# Fitting a minibinder to a helical surface of an Erythrobacter regulator

How does a small protein cover a greasy patch that is hemmed in by charges? That is the problem posed by this putative transcriptional regulator from Erythrobacter, whose helices set leucine, valine and alanine beside acidic and basic side chains. All structures and binding effects described here are computed, and none has been measured.

The target sequence: MRSASFDKGEVIDSIMRAFWEHGYEATSIQTLEAATGLKRQSLYNAFGNKDAMFELAADRYDLVVSRRLLAALDNDDPRAALSDFFAAQLAVLEDAGQPAGCFVAGGQQELANRADTAIGEKMSALIGVQYSALVAAFERWKEQGALTDDADPQALAGAVMALVRGQSVLGRSQSASDIIARTAKTLPDLFERYYAH

The starting 87-residue binder: SNKFVLFYLLHILKQGLKKGQDAKDVIKKVKKEAEKKKKFIKEFVDDLEDDDVKKALSYLDEIIKAAESLSSEPDLYELISFIARRM

In silico complex, binder last:
Amino acid sequence: MRSASFDKGEVIDSIMRAFWEHGYEATSIQTLEAATGLKRQSLYNAFGNKDAMFELAADRYDLVVSRRLLAALDNDDPRAALSDFFAAQLAVLEDAGQPAGCFVAGGQQELANRADTAIGEKMSALIGVQYSALVAAFERWKEQGALTDDADPQALAGAVMALVRGQSVLGRSQSASDIIARTAKTLPDLFERYYAH
Amino acid sequence: SNKFVLFYLLHILKQGLKKGQDAKDVIKKVKKEAEKKKKFIKEFVDDLEDDDVKKALSYLDEIIKAAESLSSEPDLYELISFIARRM
């Protein structure tokens, strides 16, 4: 029984990577069988239908990726925190053990027209986690006097999100890998006017 | 970081407020979503002794318990504050 618990984690990782690589629509049950090594009846019995498996994939991504990105924001120095955040984001994009691009960015684009479905709501929640964490960090830094008086936490969090999404889109293209690497160290400097010190 | 569950549940609360949803329904949804996230962690996470995982489960338990007795609009704002204090 305990051995089956470890296998379930590996199976969910495989499901997550399949949806990450191919997107929701292009991931068939045959794709999931190939990715997991399980027959479709076993997948359905353990995890439910394709939508349920996508929701589990999203939960897995939140657990294994979002935690790392959010940890970078726990620094009281906004310049250091944003440097670490963009470095962590770059590390996600450069991880050869994971699919190209970003699960959240891809899902955001693909599922935009499905906002009223369970999978659309799940994607909205993942996007909300990232945005809310950035807003909270900028609010904290402003309250601590680490940002200029004209810094708008919601606007700055949105700007960071836009940069992250741009990096993710470029990260799907092999020809853009040099662009991503060159710009990653510069991204925190784009906020220089807003740091109080 | 163990706070990802807090941001997830806070998002659900804020979306319910933005859409003008009934406070009782929003609180019930947050409780249900916290229970689902807890079940996911217990079923699919290999190392339940990881400190971040244990703290995330602790946050989920606190929120589930806090939500059990709540149903009104003032309670909804209290739950938002409860989550925010842990961030």

Each mutant is built from the baseline, the best design so far, and compared with it. Substitutions are always in the binder.

## 1. Binder positions 4 and 37

Would tyrosine in place of Phe4, with histidine in place of Lys37, bind more weakly or more strongly? More weakly, the prediction says.

Phe4, on the first helix, lies against the target's Leu63 and Arg67. Tyrosine leaves Leu63, reaches Val129 and hydrogen-bonds to Asp62. On the second helix, histidine gives up the lysine's salt bridges to the target's Asp59 and Asp62. Those lost charge pairs may be the cost, though either substitution could be responsible.

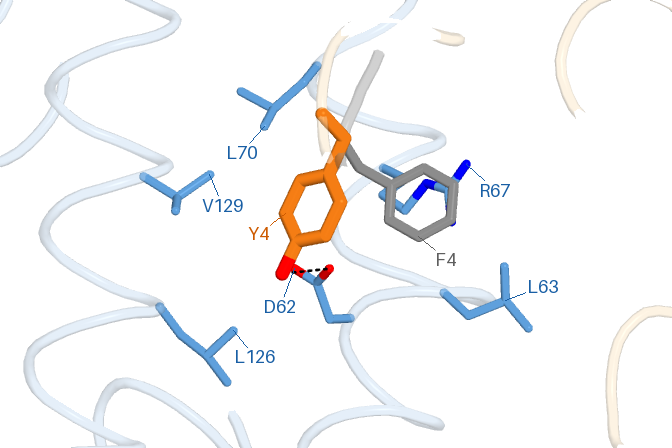
Tyrosine in place of Phe4 near Asp62, Leu63 and Arg67, with the old side chain gray, the new one orange and target residues blue. In every panel, a dashed line is a polar contact in that particular model; the text counts only contacts that most of the models share.

## 2. Binder position 43

Does alanine in place of Glu43 hurt or help? Neither, as modelled.

Glu43, on the second helix, forms a salt bridge with the target's Lys8, while alanine makes no lasting contact. The bridge seems dispensable, perhaps because water solvates both charges nearly as well.

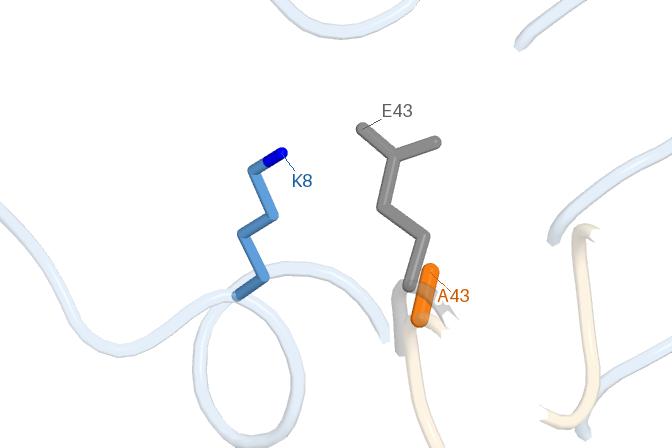
Alanine in place of Glu43, with the target's Lys8.

## 3. Binder position 46

Does methionine in place of Asp46 loosen the binder's hold? No, the predicted hold is about the same.

This loop aspartate has no regular partner, and methionine only grazes the target's Gly9, Glu10 and Arg60. The binder's Phe44 also loses its backbone hydrogen bond to Arg60. A greasy side chain probably gains little without somewhere to bury itself.

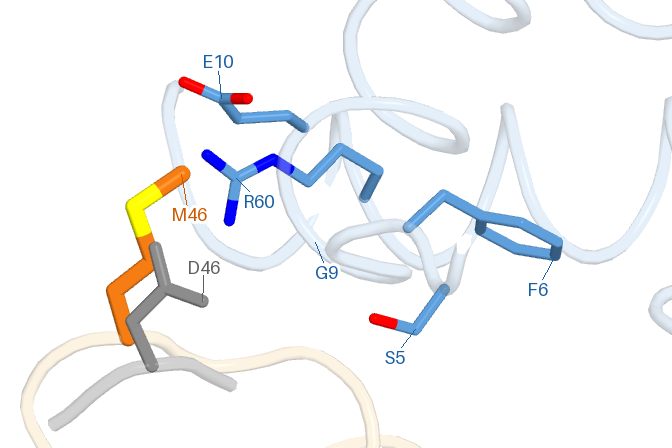
Methionine in place of Asp46, near the target's Gly9, Glu10 and Arg60.

## 4. Binder positions 7 and 36

Is glutamate in place of Phe7, with asparagine in place of Lys36, good or bad for binding? Very bad, by the computation.

From the first helix, Phe7 covers the target's Val129, Ser132, Ala133 and Ala136. Glutamate keeps only Val129, bringing an acid to a largely nonpolar patch. Lys36 merely brushes the target's Glu55, and asparagine loses even that, so position 7 is the likelier cause.

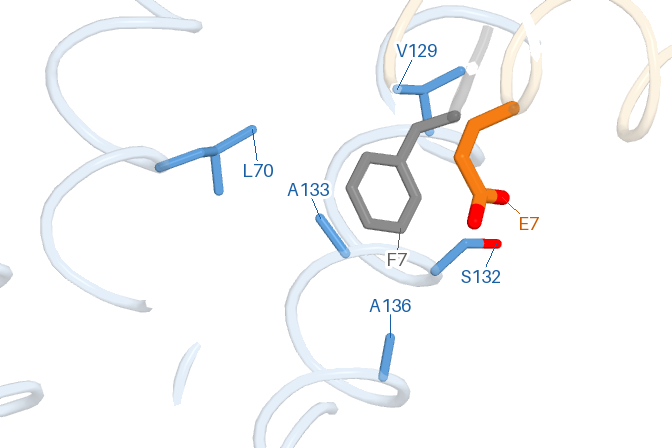
Glutamate in place of Phe7, facing the target's Val129, Ser132, Ala133 and Ala136.

## 5. Binder positions 40 and 43

Does tyrosine in place of Phe40, with arginine in place of Glu43, make the binder stick better? No, predicted binding gets worse.

Phe40, on the second helix, rests against the target's Leu56, Asp59, Arg60 and Leu63; tyrosine loses Leu63. Arg43 hydrogen-bonds to the backbone of the target's Ala46 but puts a positive charge beside Lys8. Since simply removing the Lys8 bridge was harmless, repulsion or poorer ring packing is the more plausible explanation.

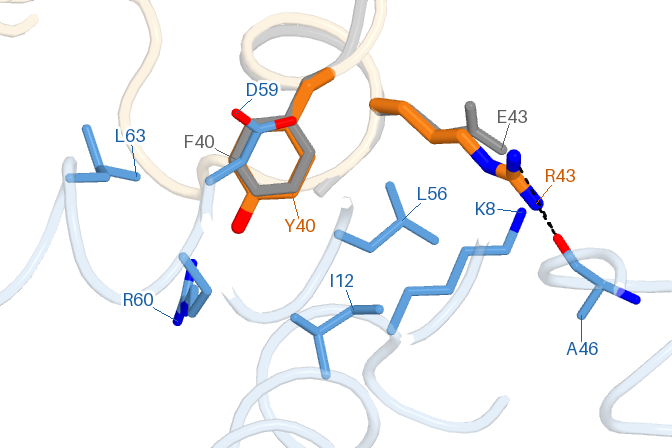
Tyrosine in place of Phe40 and arginine in place of Glu43, with the target's Lys8, Ala46, Leu56, Asp59, Arg60 and Leu63.

## 6. Binder positions 7 and 15

Does arginine in place of Phe7, with leucine in place of Gln15, hurt binding? No, it is predicted to help, and this mutant becomes the baseline.

Arginine lets go of the target's Ala136 but still lies along Val129, Ser132 and Ala133, and adds a hydrogen bond to Ser132. Its long carbon stem may stand in for the ring. Neither residue at position 15 makes a stable contact, although leucine could steady the first helix, so the credit cannot be divided.

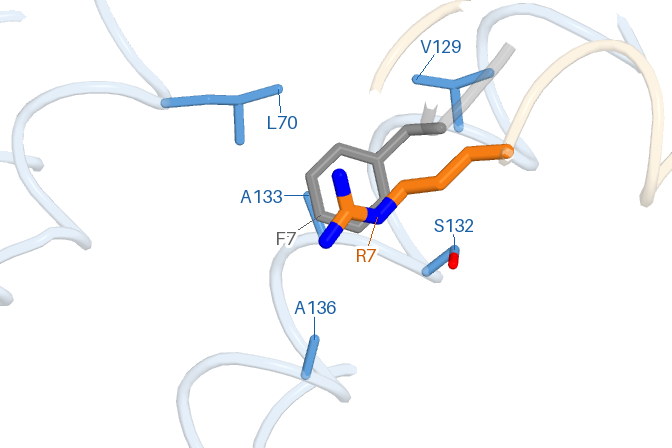
Arginine in place of Phe7, against the target's Val129, Ser132 and Ala133.

## 7. Binder position 7

Would histidine in place of Arg7 weaken or strengthen binding? Probably neither: the two are predicted to be roughly equal.

Histidine touches the same target residues, keeps the Ser132 hydrogen bond and adds one to the backbone of Ala133. Covering this patch while offering a hydrogen bond apparently does not require arginine, though Arg7 stays in the baseline.

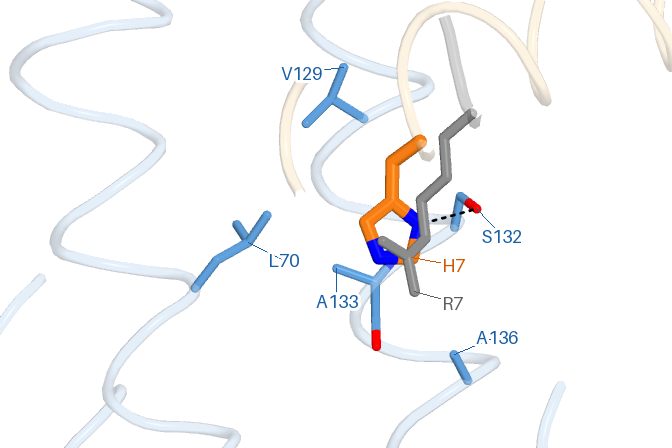
Histidine in place of Arg7, beside the target's Val129, Ser132 and Ala133.

## 8. Binder positions 4 and 40

Does tyrosine in place of Phe4, with glutamate in place of Phe40, hurt or help? It hurts predicted binding severely.

The mutant cannot be placed reliably on the target, so its contacts are unknown. In the baseline, Phe4 meets the target's Arg67, and Phe40 meets Asp59, Arg60 and Leu63. Tyr4 appeared earlier in a milder setback, which casts suspicion on replacing the ring at 40 with an acid near Asp59.

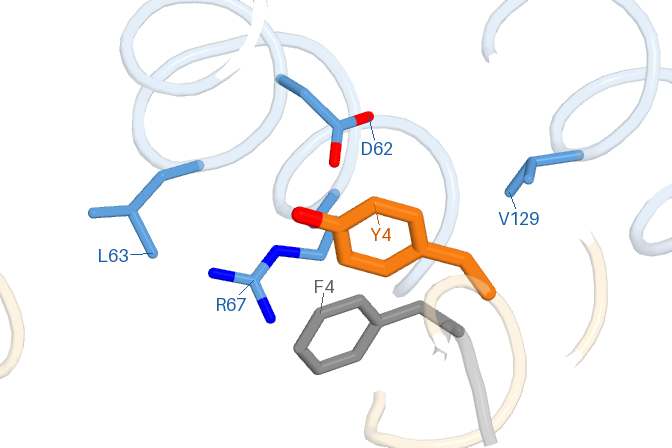
Tyrosine in place of Phe4, overlaid on the baseline's pose near the target's Asp62, Leu63, Arg67 and Val129.

## 9. Binder positions 19 and 40

Does alanine in place of Lys19, with isoleucine in place of Phe40, reduce the binder's hold? Yes, the predicted hold falls sharply.

Again, no trustworthy binding arrangement emerges. Alanine removes the first helix's salt bridge to the target's Asp116. Isoleucine is hydrophobic, but its short, branched shape may not cover what a flat ring does. Either loss could matter.

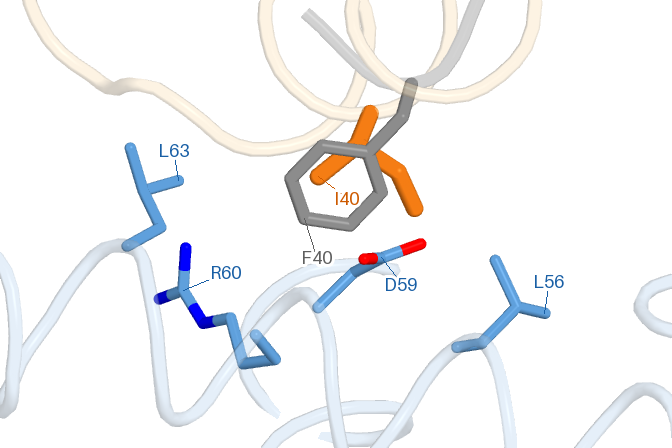
Isoleucine in place of Phe40, with the target's Leu56, Asp59, Arg60 and Leu63.

## 10. Binder positions 7 and 40

Good or bad for binding: histidine in place of Arg7, with aspartate in place of Phe40? Bad, and by a wide predicted margin.

The binder's position is too uncertain for contacts to be read. However, His7 alone was neutral on this same baseline, which points to Asp40. A short acid probably leaves the target's Leu63 uncovered and is repelled by Asp59.

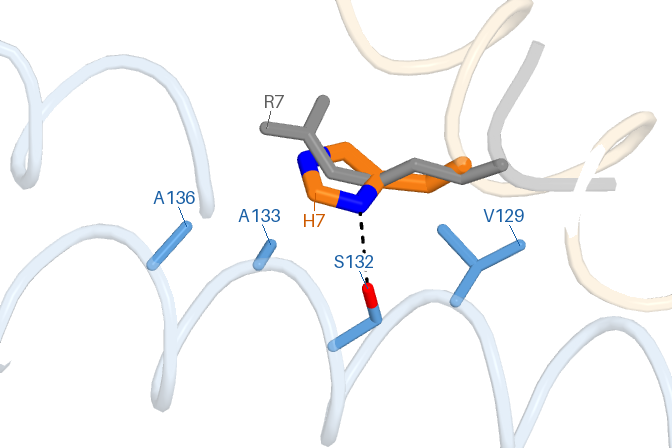
Histidine in place of Arg7, with the target's Val129, Ser132, Ala133 and Ala136.

## 11. Binder positions 8 and 40

Does glutamate in place of Tyr8, with leucine in place of Phe40, improve sticking? No, modelled binding is far worse.

Tyr8, on the first helix, hydrogen-bonds to the target's Lys122 and leans on Ala125 and Val129. With both aromatic rings gone, the mutant finds no convincing seat on the target. Leucine may be an inadequate replacement, but the loss of Tyr8 prevents a separate verdict.

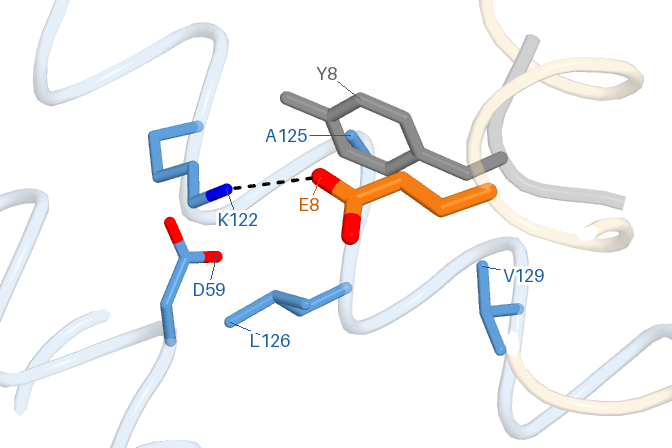
Glutamate in place of Tyr8, near the target's Lys122, Ala125 and Val129.

## 12. Binder position 11

Does binding suffer with threonine in place of His11? No, predicted binding improves, making this the new baseline.

His11, on the first helix, hydrogen-bonds to the target's Ser124 and touches Ala125 and Gly128. Threonine drops the hydrogen bond but keeps the other two partners, while the binder's Ile12 now reaches Ala125 and its Leu15 reaches Ser124. A smaller side chain plausibly lets the helix settle against this flat stretch of target.

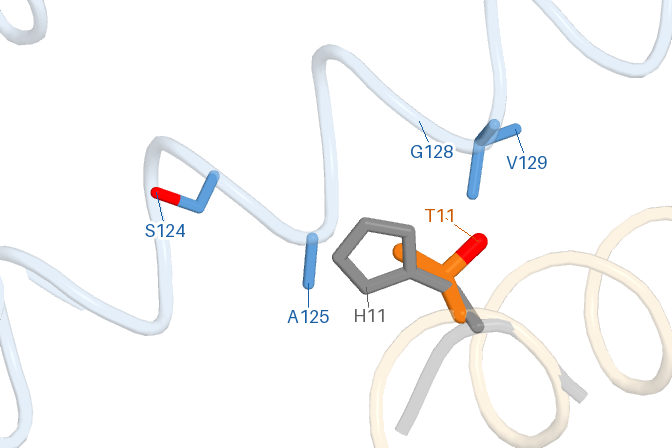
Threonine in place of His11, facing the target's Ser124, Ala125 and Gly128.

## 13. Binder positions 7 and 43

Would aspartate in place of both Arg7 and Glu43 bind more weakly or more strongly? More weakly, most likely, going by the prediction.

Asp7 retains only the target's Val129, losing Ala133 and the hydrogen bonds to Ser132. Asp43 forms a salt bridge with Lys8, which Glu43 only skims in this baseline. That bridge mattered little before, so the shrunken coverage at position 7 is the better suspect, echoing glutamate there.

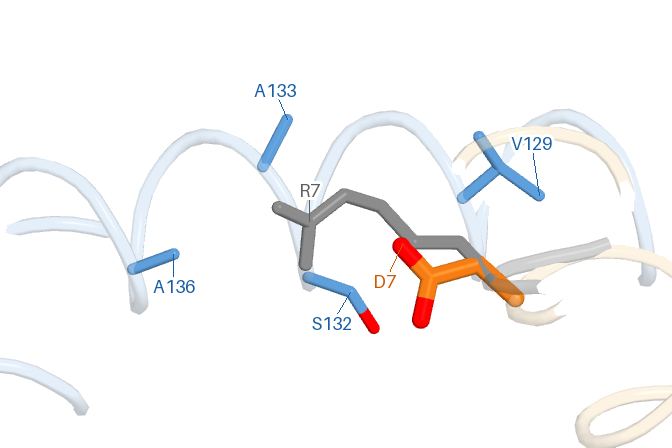
Aspartate in place of Arg7, with the target's Val129, Ser132 and Ala133.

## 14. Binder positions 36 and 45

Does arginine in place of Lys36, with alanine in place of Val45, hurt or help? Neither, by the computation, so the baseline stands.

Arginine preserves the salt bridge that Lys36 now makes with the target's Glu55. In the loop, alanine has only a glancing contact with Leu63, which valine pressed against, but the binder's Phe4 regains that leucine. Small gains and losses elsewhere may cancel.

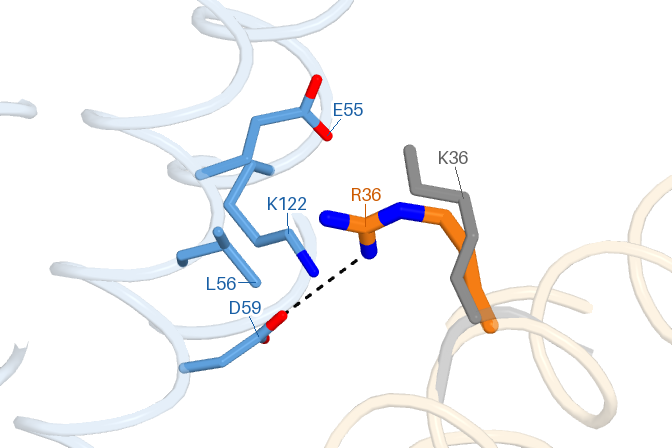
Arginine in place of Lys36, near the target's Glu55.

## 15. Binder positions 45 and 50

Does glycine in place of Val45, with glutamate in place of Asp50, weaken the hold? No, the predicted hold becomes firmer, and both substitutions are kept.

Glycine scarcely meets the target's Leu63, and neither acid at position 50, on the third helix, has a persistent partner. The binder's Phe4 again picks up Leu63, and its Asp47 gains a salt bridge with Arg60, which the Ala45 mutant did not. Glycine may let the loop bend into place, though Glu50 could also contribute.

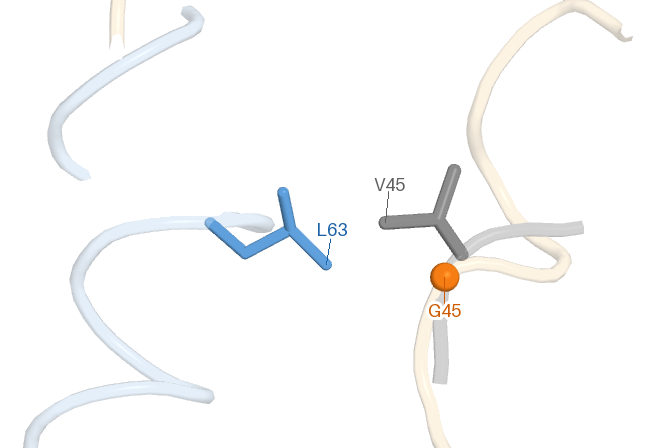
Glycine in place of Val45, beside the target's Leu63.

## What this target wants

That last mutant is the best overall. It carries Arg7, Thr11, Leu15, Gly45 and Glu50, and is predicted to bind far better than the start, with a confidently modelled interface.

Its sequence: SNKFVLRYLLTILKLGLKKGQDAKDVIKKVKKEAEKKKKFIKEFGDDLEEDDVKKALSYLDEIIKAAESLSSEPDLYELISFIARRM

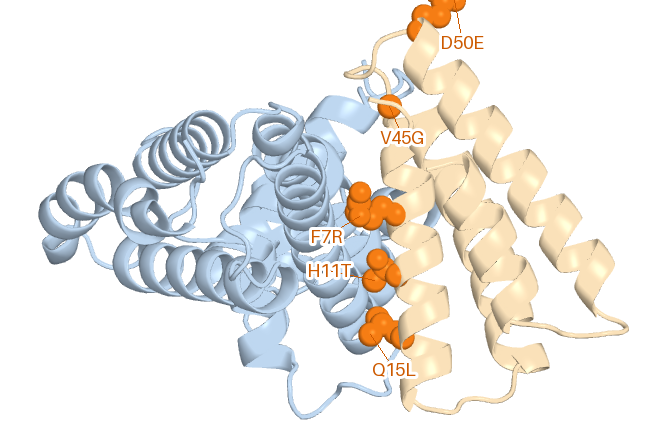
The final complex, with the target pale blue, the binder pale orange and side chains that differ from the start shown as orange spheres.

The predictions favor keeping the binder's Phe40 against the target's Asp59, Arg60 and Leu63. Every mutant replacing it fares worse, though each carries another substitution. Phe4, Tyr8 and Phe44 supply further aromatic contacts; the first two are changed only in losing pairs, and the last is untested.

On the first helix, they favor arginine or histidine at 7, covering the target's Val129 and Ala133 while hydrogen-bonding to Ser132, and compact threonine at 11, opposite Ala125 and Gly128.

Around this core, the best design pairs its Lys29, Lys36 and Lys37 with the target's Glu121, Glu55 and Asp59, and its Asp47 with Arg60 and Arg68, beside a glycine-containing loop. Positions 43 and 46 look more forgiving. The predictions argue against acids at 7 or 40 and, less firmly, against a positive charge facing the target's Lys8.